User: The target is a bacterial response regulatory domain-containing protein: MNNLKETTVKNILIIEDNENMLRMMSDLLGRAGYSILTATDGVQGLKKFKTHTPDLVITDIIMPDKEGLEVIMELNKQQPRPKVIAVSGGGILEPQTYLSLAKKLGADNTLAKPFRPAELLSLVKQLLA
The binder is this nanobody: DVQLVESGGGVVQPGGSLRLSCVASGYTGDPLLSGWYRQAPGKEREKVAHITDSGTTNYADSAKGRFTISRDESKNTVYLQMNSLRPEDTAAYYCRALYLAKNEAYWGQGTLVTVSS

Backbone model:
């Protein structure tokens, strides 16, 4: 129809050590029209961020090898700084404590596991609008 | 800049106890999160425990019930009390602290713990 009305495709990096959760989020957001990058730990995620500079990073804040809070701290040093959604692990005690820390470090939104796919999609659409 | 110095490591028999200390200097603010990590020879560094600025603690499964993290804010010190030590606890133990105002995380140089008979 009209090539002058093209929209910019937004890039999302998802950092999640649970492969089934990572696949679910990737499929959900990919079907919604976003370009998806995935990482299974914070080190891999930060390397991909530096080479692709995604618009949004979704990171689990509790990971066995590297804390997602540390990922947020490193993202704070980037120019441009991406939007950040921090996600808590589903089996931790007091997940609100860790989500509060993520907000203090500058996460734009937080999301506690378990969450509905529609909740994640709504937050992503809000942040990337 | 912030310097973290660990102490309290050493050689202990199985079933013994050690108390590690991590003293922060070079900054008067409190860390947002403090923790202990360890690295055994030939293995990846792993989290042992952490404590938030509000006092909430979290432990790796290998540490639950045997290790206790605590802090003394007046001394800028974080402790790891290690009880019922096992040979698999043998590692270099590192303190780590994350500071909001600095937007930085720091490592200590480590203290060696050896559990052997």
Numbering runs sequentially along each chain. How does the nanobody sit?

Model: All structures and binding effects here are computed predictions, not measurements. The binder's Leu32, Thr52, Leu98 and Leu100 cover a helical surface that includes the target's Met73, Leu101 and Leu105. Around them, binder Asp53, Arg96 and Glu104 form salt bridges with target Lys104, Glu70 and Lys77, respectively. This design is our first reference.

User: Binder Thr52 touches the target's Thr97 and Leu101, Leu98 its Glu70 and Met73, and Glu104 its Lys77. How do T52I, L98F and E104R rate?

Model: Harmful, the predictions say. Ile52 adds target Tyr98, but Phe98 keeps only Met73, and binder Leu100 loses its packing. Arg104 forfeits the salt bridge, plausibly repelled by Lys77.

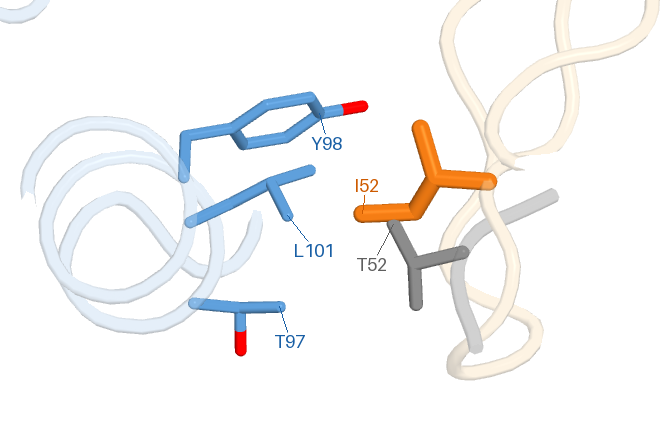
T52I beside target Thr97, Tyr98 and Leu101, with the old side chain gray, the new orange and the target blue. Here and below, any dashes link polar atoms that lie close in one sampled model; the text counts only contacts that most of the models share.

User: Binder Leu32 rests on target Leu101 and Leu105. Does L32Y with L98Q raise binding?

Model: It doesn't; predicted binding falls sharply. The mutant finds no reliable placement, perhaps because both mutations bring polar groups onto a greasy surface.

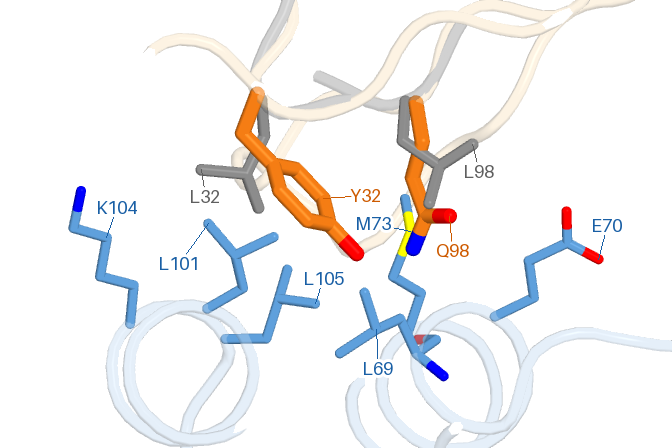
L32Y and L98Q overlaid on the reference pose, near target Met73, Leu101 and Leu105.

User: Binder Thr56 hydrogen-bonds to target Glu94, and Leu100 touches target Lys104 and Leu105. Which way do L32Y, T56K and L100M push binding?

Model: Steeply downward in the model, with no dependable pose. L32Y is again a suspect, though it isn't isolated.

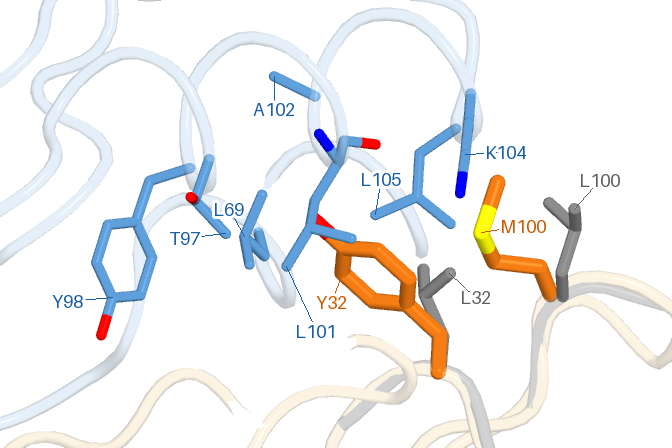
L32Y and L100M overlaid on the reference pose, near target Leu101, Lys104 and Leu105.

User: Binder Ser54 only grazes target Thr97. Would a mutant with L32W, T52I and S54D outcompete the reference?

Model: No, it is predicted to lose badly, and its position is uncertain. Tryptophan may be too bulky for leucine's place.

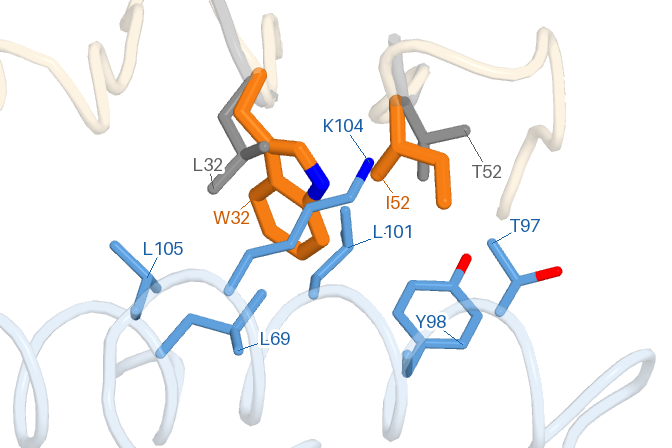
L32W and T52I overlaid on the reference pose, near target Thr97, Leu101 and Leu105.

User: Binder His50 hydrogen-bonds to target Tyr98, and Asp53 pairs with target Lys104. How would you rate H50R, D53E and L98F?

Model: Very harmful, most likely. No convincing complex is predicted, so contacts cannot explain it. All three side chains grow, which may crowd the interface.

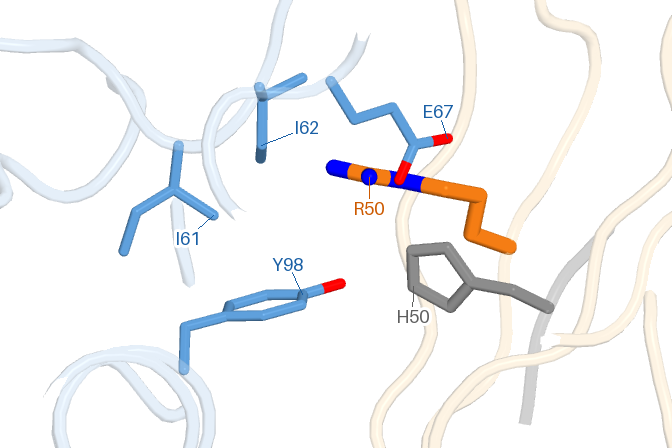
H50R near target Ile62, Glu67 and Tyr98.

User: Binder Leu33 brushes target Leu69 and Leu101, while Arg96 pairs with target Glu70. Do L32R, L33R and R96S raise binding?

Model: They don't; computed binding drops greatly and the pose is unresolved. Putting charges against leucines while removing a salt bridge is probably costly.

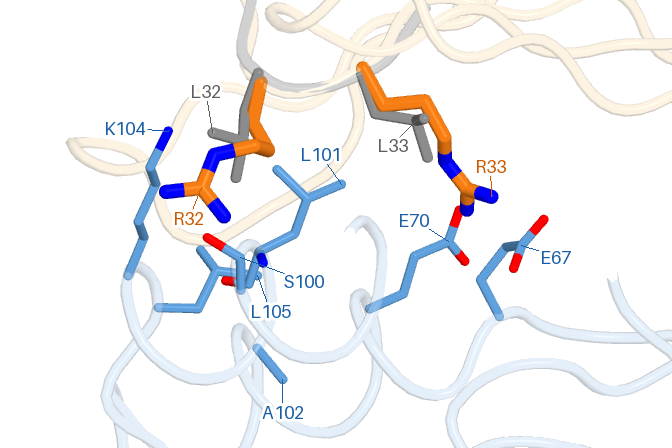
L32R and L33R overlaid on the reference pose, near target Glu70, Leu101 and Leu105.

User: Binder Asn103 hydrogen-bonds to the target's Asn76 and Met73 backbone. Where do L32Y, D53K and N103D send binding?

Model: Far downward, by prediction, again without a trustworthy pose. Besides the change at Leu32, Lys53 would face the like charge of target Lys104.

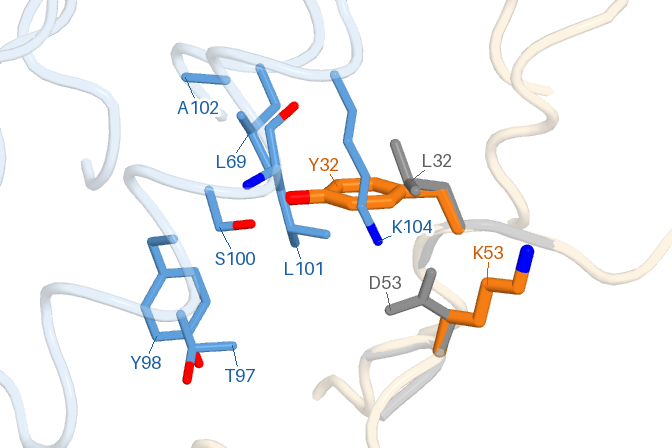
L32Y and D53K overlaid on the reference pose, near target Leu101 and Lys104.

User: Binder Thr56 lies against target Glu94 and Thr97. Would T56I with N103Q outcompete the reference?

Model: Yes, the predictions say so, and this mutant becomes the reference. Ile56 gives up the hydrogen bond but reaches target Tyr98, while Gln103 trades its old bonds for a backbone hydrogen bond with target Lys77. Binder Leu98 gains target Leu105, though Asp53 loses its salt bridge. Broader nonpolar contact may outweigh the losses.

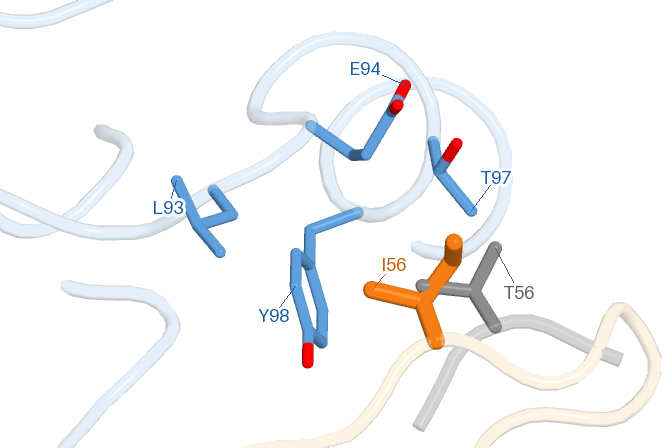
T56I beside target Glu94, Thr97 and Tyr98.

User: Binder Thr52 now touches target Tyr98 and Leu101, and Asn58 skims target Ile62, Ile92 and Tyr98. How do T52M, N58F and E104S rate?

Model: Strongly harmful, as modelled. Met52 adds target Thr97 and Phe58 meets Ile62, but Ser104 cannot keep the Lys77 salt bridge. Binder Leu100 also leaves Leu105, and His50 loses a hydrogen bond to Glu67. The added bulk apparently doesn't compensate.

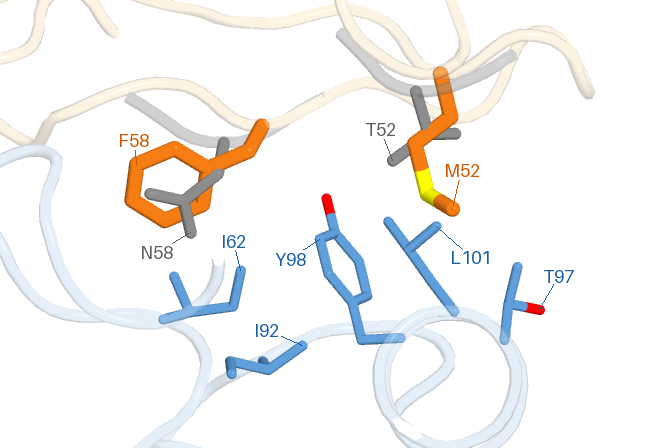
T52M and N58F near target Ile62, Tyr98 and Leu101.

User: Binder Ser54 and Asn58 make only glancing contact, and Lys102 nothing lasting. Do S54E, N58G and K102L raise binding?

Model: They do in the prediction, giving a new reference. Glu54 forms a salt bridge with target Lys104, Gly58 grazes Ile92 and Leu93, and Leu102 stays free. The pose shifts, bringing binder Leu33 onto target Leu101 and His50 onto Ile92, both leaving Glu67. The charge pair and the room glycine leaves may both help.

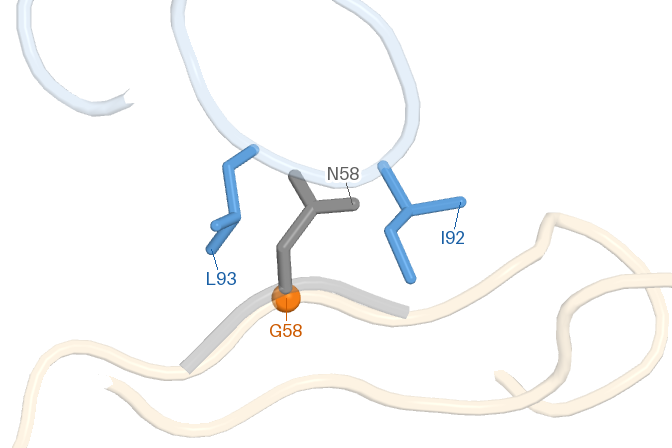
N58G near target Ile92 and Leu93, with the old binder overlaid on the new pose.

User: Binder Leu32 now covers target Leu101, Lys104 and Leu105, and Tyr59 brushes Ile92. Which way do L32S and Y59P move binding?

Model: Sharply downward in the model, leaving no credible pose. Serine probably cannot replace leucine's packing, and proline may distort the backbone.

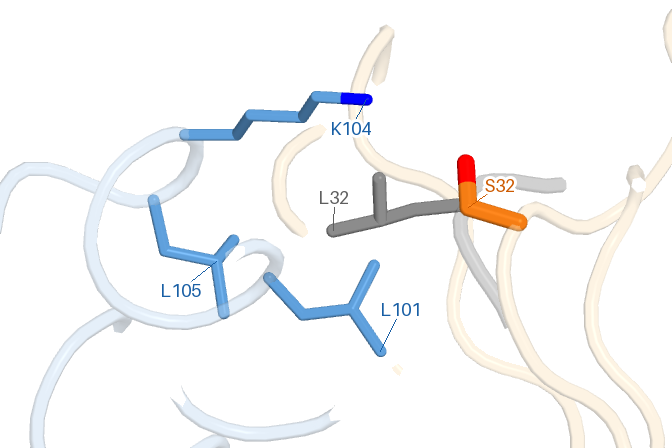
L32S near target Leu101, Lys104 and Leu105.

User: Binder Asp30 has no stable partner, His50 touches target Ile92 and Leu93, and Leu98 touches target Leu69, Met73 and Leu105. Would D30V, H50L and L98I outcompete the reference?

Model: Yes, they are expected to, and all carry forward. Val30 stays free, Leu50 keeps the same partners, and Ile98 lets go of Leu105. The contacts don't explain the gain, though leucine may suit those nonpolar neighbours better than histidine.

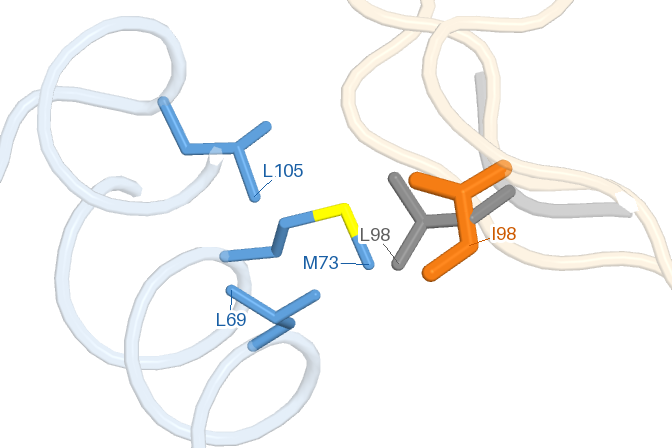
L98I beside target Leu69, Met73 and Leu105.

User: Binder Leu33 meets target Leu101, Leu50 meets Ile92 and Leu93, and Gln103 now hydrogen-bonds to Asn76. What is the rating for L33I, L50H and Q103G?

Model: Very harmful, according to the predictions. Ile33 keeps Leu101, but His50 loses Ile92, and Gly103 swaps Asn76 for a backbone bond with target Lys77. Either loss could contribute.

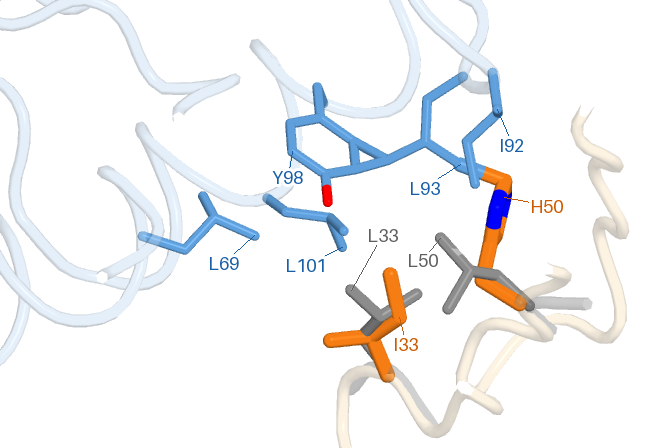
L50H and L33I near target Ile92, Leu93 and Leu101.

User: Binder Glu54 pairs with target Lys104, and Tyr59 still skims Ile92. Does E54D with Y59S raise binding?

Model: It doesn't; predicted binding is about flat, so the reference stays. Asp54 keeps the salt bridge and Ser59 the light contact, suggesting that either acid can serve and the ring matters little.

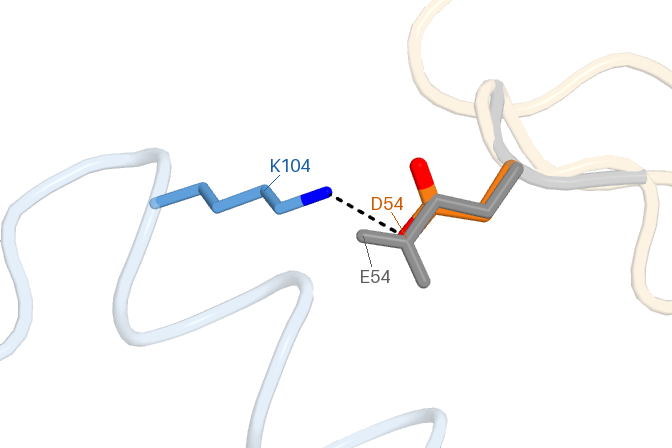
E54D beside target Lys104.

User: Binder Gly58 lies near target Ile92 and Leu93, and Ile98 on Leu69 and Met73. In which direction do E54D, G58N and I98L push binding?

Model: Far downward, as computed. Asn58 hydrogen-bonds to the target's Ile92 backbone and Leu98 regains Leu105, yet Asp54 loses its salt bridge and binder Ile56 leaves Thr97. Since E54D was tolerated before, the two reversions are likelier causes, perhaps by nudging CDR2 out of place.

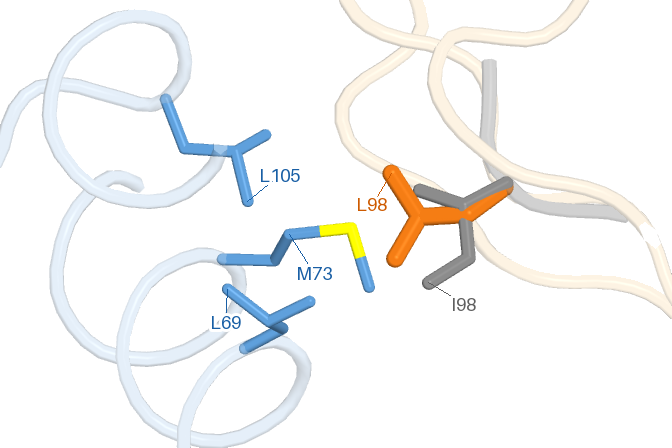
I98L beside target Leu69, Met73 and Leu105.

User: Binder Leu100 still touches target Lys104 and Leu105, and Glu104 pairs with Lys77. Would L100W with E104W outcompete the reference?

Model: No, it is predicted to lose heavily. Trp100 hydrogen-bonds to the target's Lys104 backbone but loses Leu105, and Trp104 merely leans on Lys77. Binder Thr52 also leaves Leu101. The rings seem poor substitutes for a fitted leucine and a charge pair.

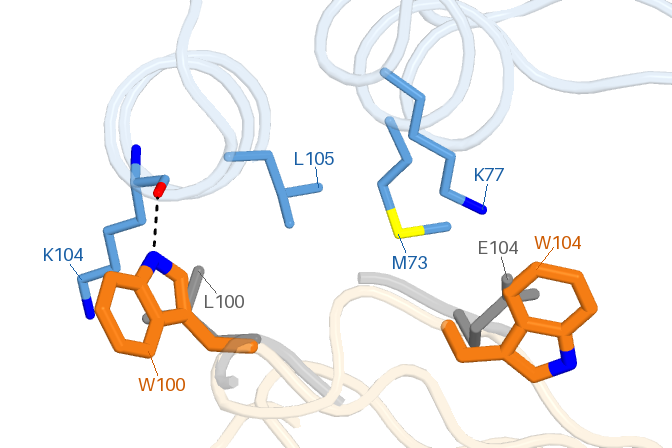
L100W and E104W near target Lys77, Lys104 and Leu105.

User: Which design is best overall?

Model: The one carrying D30V, H50L, S54E, T56I, N58G, L98I, K102L and N103Q. It is predicted to bind far better than the start, with a confidently modelled interface.
Its sequence is: DVQLVESGGGVVQPGGSLRLSCVASGYTGVPLLSGWYRQAPGKEREKVALITDEGITGYADSAKGRFTISRDESKNTVYLQMNSLRPEDTAAYYCRAIYLALQEAYWGQGTLVTVSS

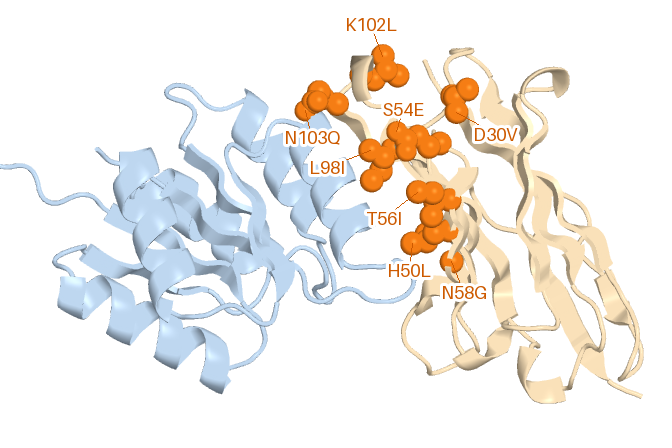
The final complex, target pale blue and binder pale orange, with changed side chains as orange spheres.

User: What does this target want from a binder?

Model: The predictions favor an aliphatic center. Binder Leu32, Leu33 and Leu100 cover the target's Leu101 and Leu105 patch, Ile98 meets Leu69 and Met73, Leu50 meets Ile92 and Leu93, and Ile56 meets Thr97. Small residues appear to suit binder positions 52 and 58.

Around that center they favor complementary polar groups: binder acids at 53 and 54 for target Lys104, Glu104 for Lys77, Lys47 and Arg96 for the Glu67 and Glu70 pair, and Gln103 for Asn76.

They disfavor replacing binder Leu32, removing the acid at 104, and putting aromatic rings at 98 or 100. Every mutation came with others, so each individual preference remains an inference.